The surface this binder covers is made of a stretch of helix, parts of several strands and the loops around them, with aromatic and aliphatic side chains lying among polar ones. It belongs to a DUF3081 domain-containing protein from Alteromonadales, and the binder is a nanobody.

Target sequence: MKNQLDVSGLLAAFNKISQYGQRTESGYKLDGIEASSDFDGYTVYLSDGVSQLTVFFHNKYQLDTPDNAASERLLNKLTYIQTHEY

Starting nanobody: QVQLVESGGGLAQAGGSLRLSCAASGRTDSLYAMAWFRQPPGKEREFVAAGSLRSDDTYYADSVKGRFTISRDNAKNTVYLQMNSLKPEDTAVYYCAALHFFQGLDESLFPYWGQGTQVTVSS

Structure prediction before any mutation:
Amino acid sequence: MKNQLDVSGLLAAFNKISQYGQRTESGYKLDGIEASSDFDGYTVYLSDGVSQLTVFFHNKYQLDTPDNAASERLLNKLTYIQTHEY
Amino acid sequence: QVQLVESGGGLAQAGGSLRLSCAASGRTDSLYAMAWFRQPPGKEREFVAAGSLRSDDTYYADSVKGRFTISRDNAKNTVYLQMNSLKPEDTAVYYCAALHFFQGLDESLFPYWGQGTQVTVSS
């Protein structure tokens, strides 16, 4: 049964936000998603202001979200960013 | 955007040395890592070395450990690859690449690449 997010796709979205997004105090923002990281870039964060994905080494992640509808909104936007040509 | 320009390639004898440079320009404050990859003739591109732009962390492919050293000059937005004890198997086009984070060294994650510089090592 396949329930895991595609971590390489999440990182691809992070790249697009950093590449094409506008600088914010903590990172870059594109299409409503802010991308930021820890100091060294080993842990990365993707947030729409309501939910947050944290991406760790070894294809691990943590999704902090208030409910399933919020999580779907964040994931759908990340898929859009991953595949959209800017 | 970020542009990367390699230099320093050329012809060397086995046992010799070369030093590659990669200068970054553009939105460089968004970068966390720079890396060197190489593509030997007729083979797929492979990882060589990577360095953090924020710490002293470095990583090397086993085939180059002890012979190659990655370093940086942050004032010039430049990384270097010092290649010592060169072998004919080091013959390849060497590419500089840059990344917005420092996890995973799979080439598919790197959004920025230089044009490549040829290194040829004769026996």
């Amino acid at each position: 049964m396949k329930n895991q997010l595609d971590v390489s796709g999440l990182l691809a979205a992070f790249n697009k936000i950093s590449q094409y997004g506008q600088r914010t105090e903590s990172g870059y923002k594109l299409d409503g998603i802010e991308a930021s990281s820890d100091f060294d870039g080993y842990t990365v964060y993707l947030s729409d202001g309501v939910s947050q994905l944290t991406v760790f080494f070894h294809n691990k992640y943590q999704l902090d979200t208030p409910d399933n509808a919020a999580s779907e909104r964040l994931l759908n936007k990340l898929t859009y960013i991953q595949t959209h040509e800017y | 955007q970020v542009q990367l320009v390699e230099s320093g390639g050329g012809l060397a004898q086995a046992g010799g040395s070369l030093r590659l440079s990669c200068a970054a320009s553009g939105r460089t404050d968004s970068l966390y890592a720079m890396a060197w990859f190489r593509q030997p003739p007729g083979k797929e591109r492979e990882f060589v070395a990577a360095g953090s732009l924020r710490s002293d962390d470095t990583y090397y492919a086993d085939s180059v450990k002890g012979r190659f050293t990655i370093s940086r000059d942050n004032a010039k937005n430049t990384v270097y690859l010092q290649m010592n004890s060169l072998k004919p198997e080091d013959t390849a086009v060497y590419y500089c690449a840059a990344l917005h984070f420092f996890q995973g060294l799979d080439e598919s994650l790197f959004p920025y690449w230089g044009q490549g510089t040829q290194v040829t090592v004769s026996s």

Residues are numbered sequentially along each chain, not by an antibody scheme. All structures and binding effects here are computed predictions, and none is an experimental finding. Each step tests one or more replacements against the parent sequence, meaning the best design up to that point.

The first step is P111L, in the binder's CDR3, where proline rests against N15 on the target helix. With P111L, the predicted affinity of the binder for the target falls. Leucine still touches N15, but the binder's F101 loses contact with target V44, and its D57 comes close to the like-charged target D40. The larger side chain may be nudging the binder into a less comfortable position.

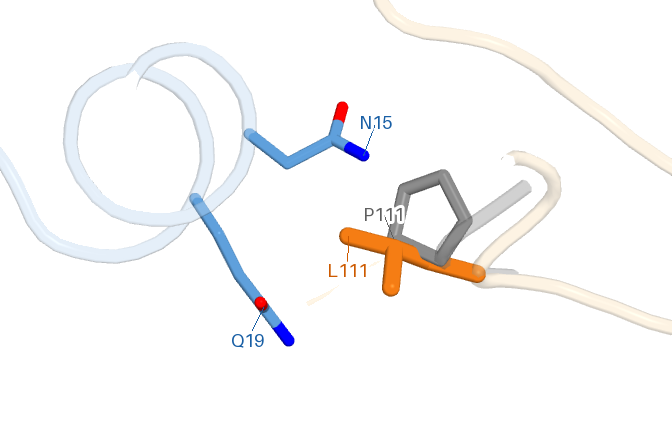
P111L beside target N15 and Q19, with the old side chain in gray, the new one in orange and target residues in blue. Dashes in these pictures mark polar contacts in a single prediction; some don't hold up in repeat predictions, and the text doesn't count them.

Next comes R54I in CDR2, replacing an arginine that lies against F39 in a target loop. Following R54I, the target is predicted to be bound about as well as by the parent sequence. Isoleucine keeps the F39 contact and also reaches target D40, suggesting that nonpolar contact serves here as well as a positive charge. R54 stays.

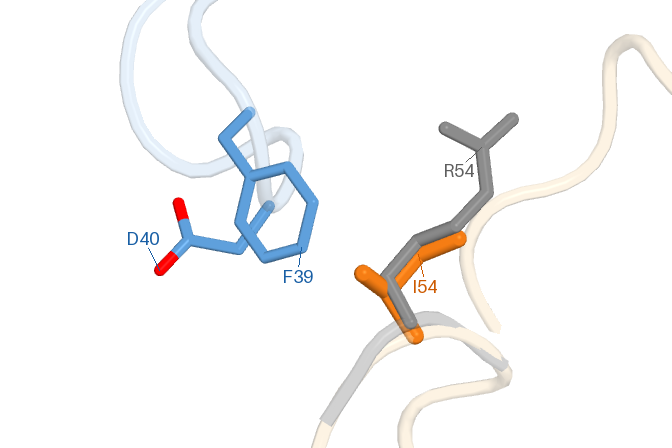
R54I near target F39 and D40.

L109Y alters a CDR3 leucine that touches target L11 and hydrogen-bonds through its backbone to target N15. As long as L109Y is included, the binder is expected to underperform the parent sequence by a wide margin. The variant cannot be placed reliably on the target, so its contacts are unknown. One possibility is that tyrosine is too bulky for the space beside the helix.

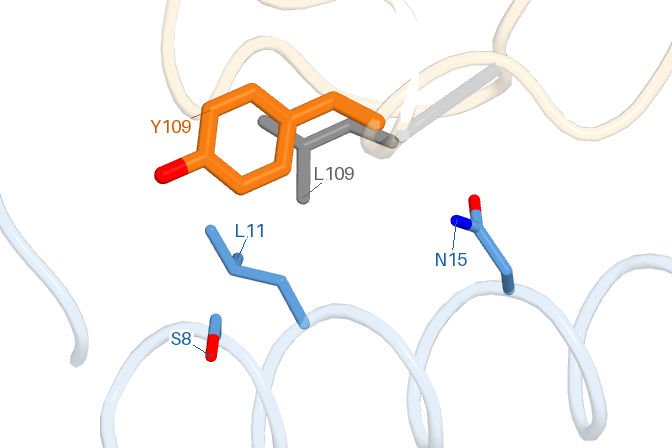
L109Y laid onto the earlier design's pose, near target S8, L11 and N15.

Also in CDR3, Q103F replaces a glutamine that touches target L11 and F57 and hydrogen-bonds to the backbone of target Y42 and V55. Within the binder, the Q103F change increases predicted affinity for the target. Phenylalanine gives up those hydrogen bonds but nestles among L11, Y42, V44, V55, F56 and F57. Burying a ring in this largely hydrophobic pocket probably more than repays the loss. The variant becomes the parent sequence.

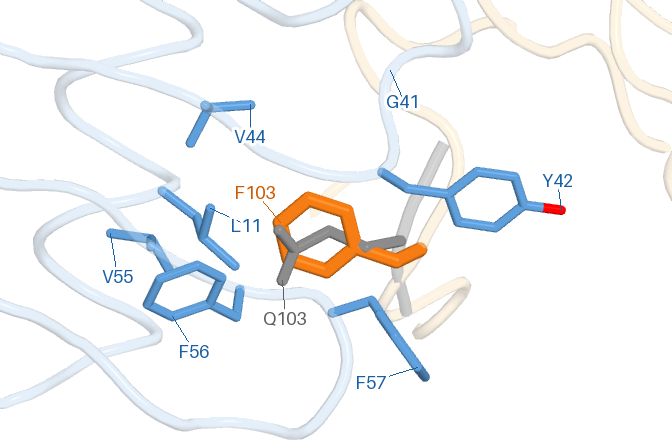
Q103F among target L11, Y42, V44, V55, F56 and F57.

The following step pairs H100Q with F101Y in CDR3. The histidine lies along F14, N15 and S18 of the target helix, while the phenylalanine meets target L11, F14 and V44. With both replacements, predicted affinity falls. Q100 only grazes N15, and Y101 moves to target S18 and Y28, with a backbone hydrogen bond to S37. Leaving the hydrophobic patch is a plausible cost, though neither replacement can be blamed individually.

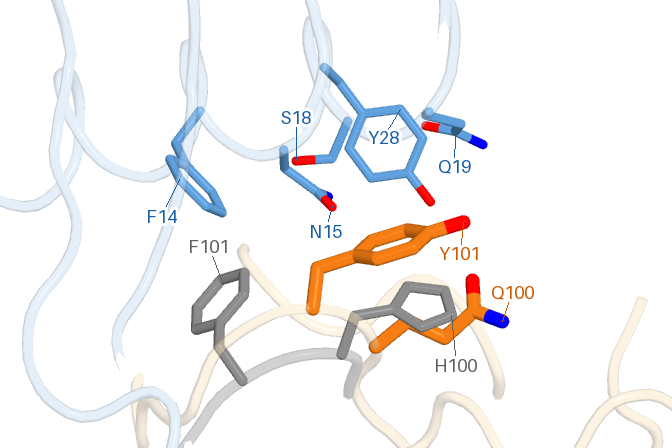
H100Q and F101Y near target F14, N15, S18, Q19 and Y28, with the old binder laid onto the new pose.

In CDR2, D57V replaces an aspartate that hydrogen-bonds to target Y42. Following D57V, the target is predicted to be bound less well than by the parent sequence. Valine has no polar group to offer and hardly reaches the tyrosine. A purely nonpolar side chain may be a poor match for this spot, so D57 remains.

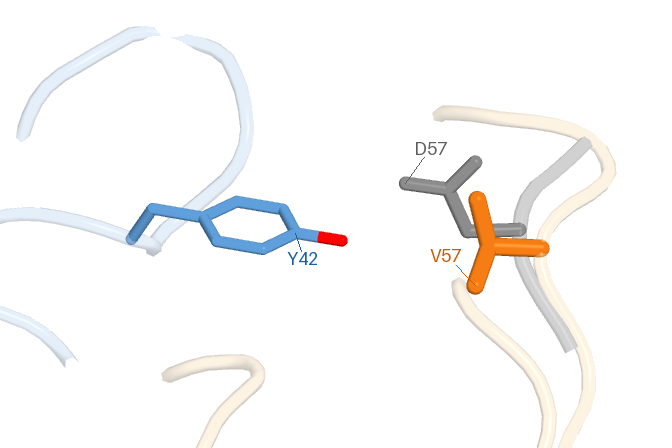
D57V next to target Y42.

Y32K changes a CDR1 tyrosine that hydrogen-bonds to target S37 and leans on D40 and G41. As long as Y32K is included, the binder is expected to track the parent sequence closely. Lysine lies against target F39 and G41 without the S37 bond. Elsewhere, the binder's R54 and P111 gain contacts, while its R27 loses a bond to the backbone of target S18. These shifts seem to cancel, and the parent sequence is unchanged.

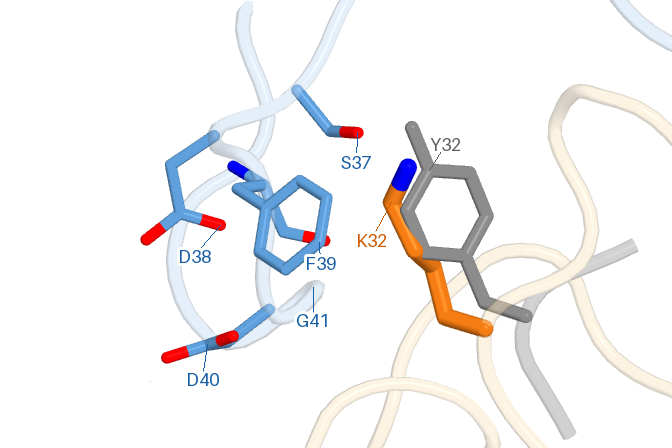
Y32K along target S37, D38, F39, D40 and G41.

Back in CDR3, F102H replaces a phenylalanine that sits against target Y42 and shares a backbone-to-backbone hydrogen bond with G41. Within the binder, the F102H change decreases predicted affinity. Histidine preserves both interactions and even adds a hydrogen bond to Y42, but the neighboring binder residue F101 slips off target V44. The smaller, more polar ring may support this hydrophobic stretch of the loop less well.

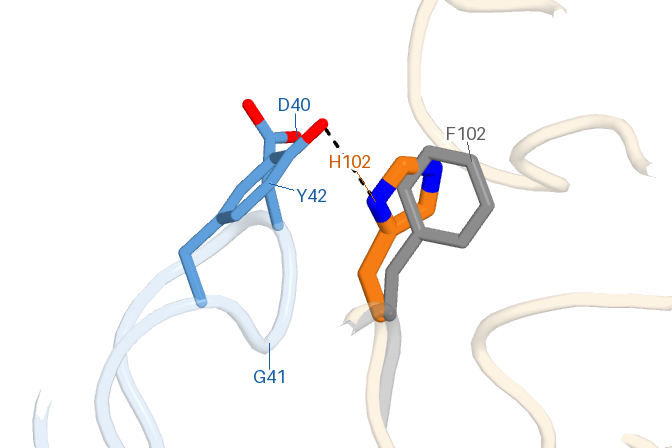
F102H beside target D40, G41 and Y42.

The next step combines S30L and Y32K in CDR1. The serine touches target Y28, and the tyrosine, as before, engages S37, D40 and G41. With this pair, predicted affinity rises. Leucine spreads across target R23, G27 and Y28, while lysine hydrogen-bonds to the backbone of D38 and F39, although the binder's H100 loses touch with F14 and N15. Since Y32K alone makes little difference, the gain appears to need leucine, perhaps working together with lysine. Both are carried forward.

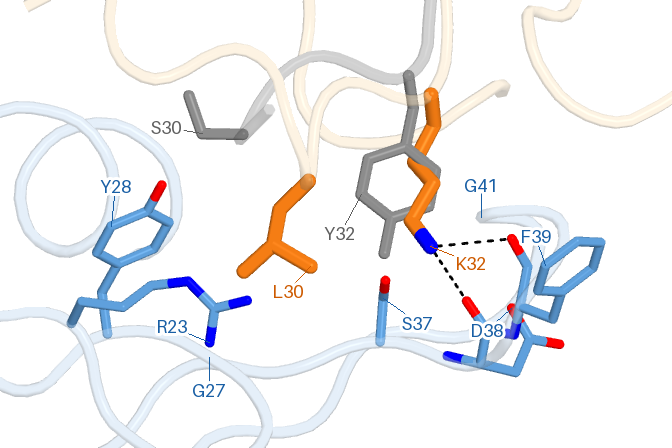
S30L and Y32K with target R23, G27, Y28, S37, D38, F39 and G41.

Y112S shortens a tyrosine at the end of CDR3, which in the starting design rests on target Q19. Following Y112S, the target is predicted to be bound about as well as by the parent sequence. Serine makes no lasting contact with the target, so the ring apparently contributes little at this edge of the interface. Y112 stays.

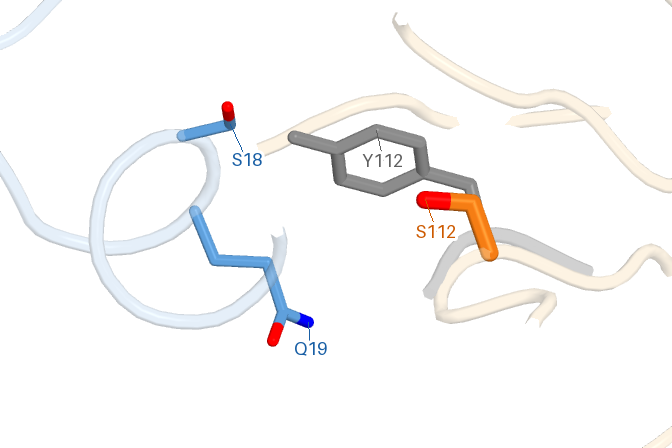
Y112S near target S18 and Q19.

K32Y restores the original tyrosine while keeping L30. The outgoing lysine touches target F39 and G41 and bonds to the backbone of D38 and F39. As long as K32Y is included, the binder is expected to fall far short of the parent sequence. Yet tyrosine bonds to S37 and the D38 backbone and covers F39, D40 and G41, and the binder's Y59 gains a bond to target Y42. These contacts do not explain the drop. Lysine's charge may suit this acidic loop, but it is favored only once L30 is present, which suggests the two positions are coupled.

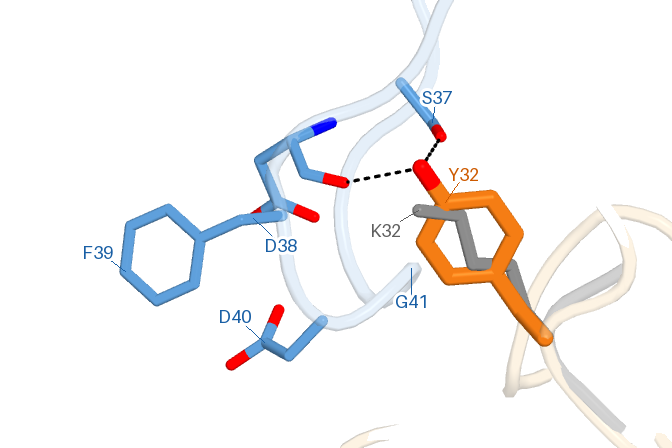
K32Y along target S37, D38, F39, D40 and G41.

L99S replaces a CDR3 leucine that only brushes target N15. Within the binder, the L99S change increases predicted affinity. Serine itself has no persistent contact with the target. However, the binder's framework residue Q1 now touches Q19 and bonds to the backbone of S18 and G21, while its R27 and K32 lose bonds to the backbone of G21 and F39, respectively. The benefit is probably indirect, with a smaller side chain letting the binder settle differently. This becomes the parent sequence.

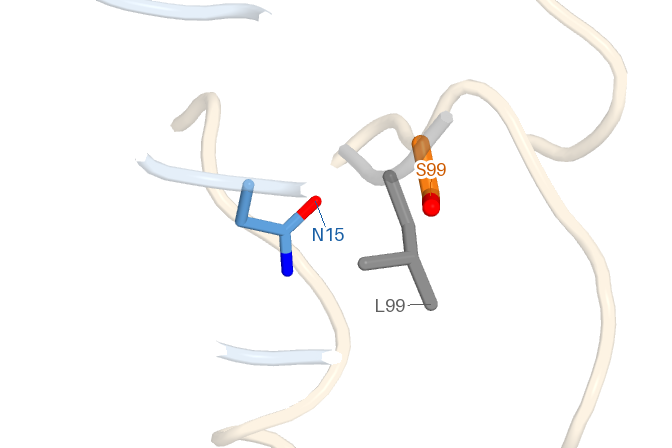
L99S near target N15.

P111V returns to the CDR3 proline, which now touches target N15 and Q19 and has a backbone hydrogen bond to Q19. With P111V, predicted affinity stays about where it was. Valine touches both residues without that bond. The binder's R54 gains a bond to the F39 backbone, and its H100 loses one to Y28. Compact valine may fit better than the longer leucine, though the two are tested in different parent sequences. Proline is kept.

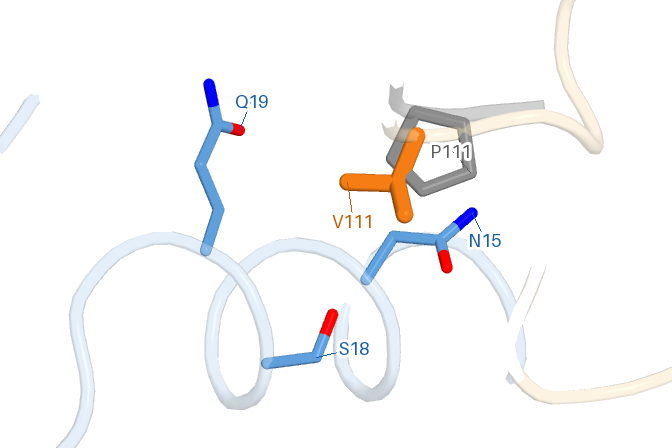
P111V beside target N15, S18 and Q19.

F103Y adds a hydroxyl to the CDR3 ring seated among target L11, Y42, T43, V44, V55, F56 and F57. Following F103Y, the target is predicted to be bound less well than by the parent sequence. Tyrosine reaches V7 and bonds to the backbone of F56 and N59, but leaves Y42, T43 and V44. The binder's R27 and H100 also lose interactions with target Y28. Satisfying the hydroxyl seems to draw the ring out of its seat.

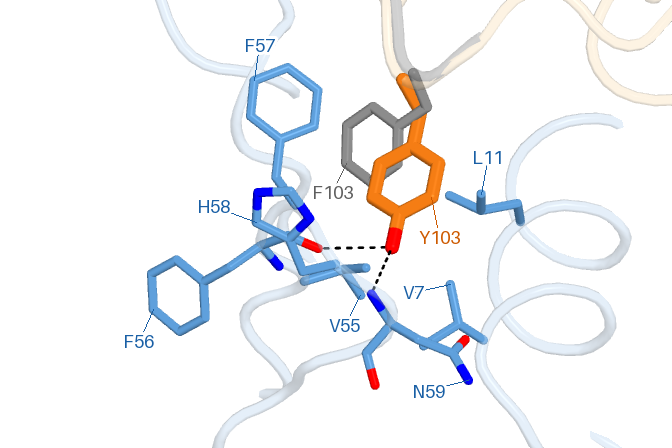
F103Y among target V7, L11, V55, F56, F57 and N59.

In CDR2, R54K and D57T are made together. The arginine lies against target F39 and D40, and the aspartate bonds to Y42. As long as both are included, the binder is expected to match the parent sequence fairly closely. Lysine keeps arginine's contacts, while threonine scarcely meets Y42. The Y42 bond therefore looks dispensable here, and valine's earlier cost may reflect its lack of polarity, though the paired change leaves that uncertain. Neither replacement is kept.

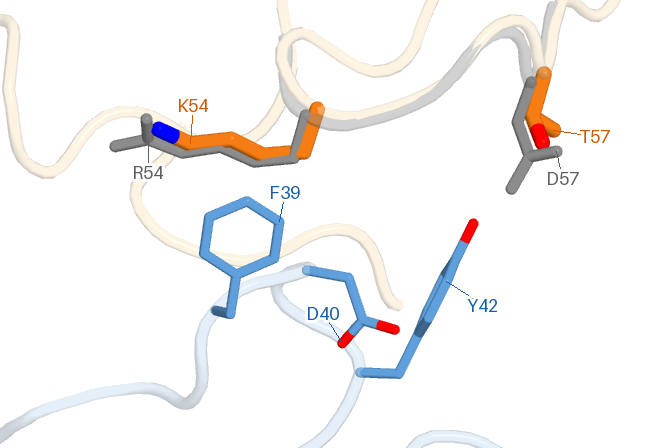
R54K and D57T near target F39, D40 and Y42.

Another step joins L30N in CDR1 with F110Y in CDR3. The leucine covers target R23, S26, G27 and Y28, whereas the phenylalanine has no consistent target contact. Within the binder, these changes sharply decrease predicted affinity. No dependable binding arrangement emerges. Losing leucine's nonpolar surface could be responsible, but so could an effect of F110Y on the shape of CDR3.

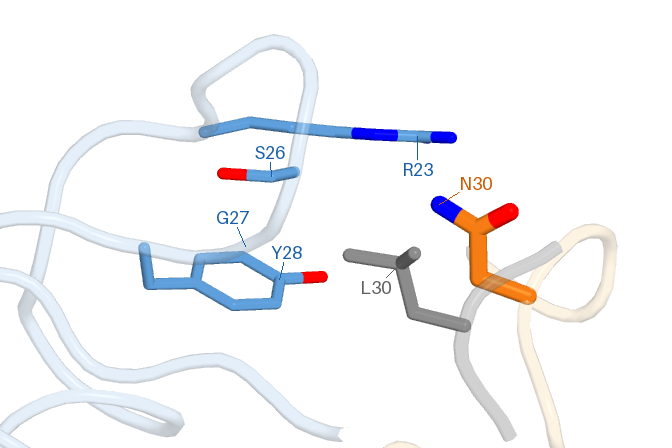
L30N near target R23, S26, G27 and Y28.

The best design overall is the one made by L99S, which carries S30L, Y32K, L99S and Q103F. It is predicted to bind far better than the starting nanobody, and its interface is modelled with confidence.

Final sequence: QVQLVESGGGLAQAGGSLRLSCAASGRTDLLKAMAWFRQPPGKEREFVAAGSLRSDDTYYADSVKGRFTISRDNAKNTVYLQMNSLKPEDTAVYYCAASHFFFGLDESLFPYWGQGTQVTVSS

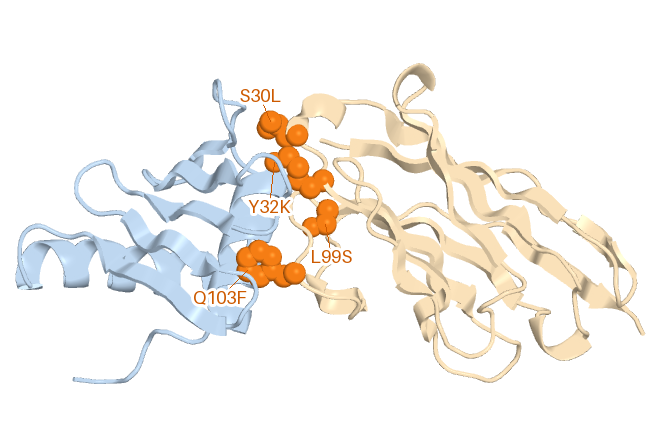
The final complex, with the target in pale blue, the binder in pale orange and side chains that differ from the start as orange spheres.

The predictions favor a hydrophobic center built on CDR3. Binder position 103 does best with phenylalanine in the pocket around target L11, V44, V55, F56 and F57, ahead of glutamine or tyrosine despite their hydrogen bonds. F102 against target Y42 is preferred to histidine, and H100 and F101, which cover target F14 and its surroundings, are best left together. In CDR1, the predictions favor leucine at 30, over target Y28, paired with lysine at 32, beside the acidic loop from D38 to G41.

A small serine is favored at binder position 99, and 57 seems to prefer a polar side chain, while 54 and 112 tolerate the alternatives tried. The choices to avoid are tyrosine at 109, leucine at 111, tyrosine at 32 alongside L30, and the combination of N30 with Y110. On this target, extra hydrogen bonds are not predicted to make up for disturbing the hydrophobic fit.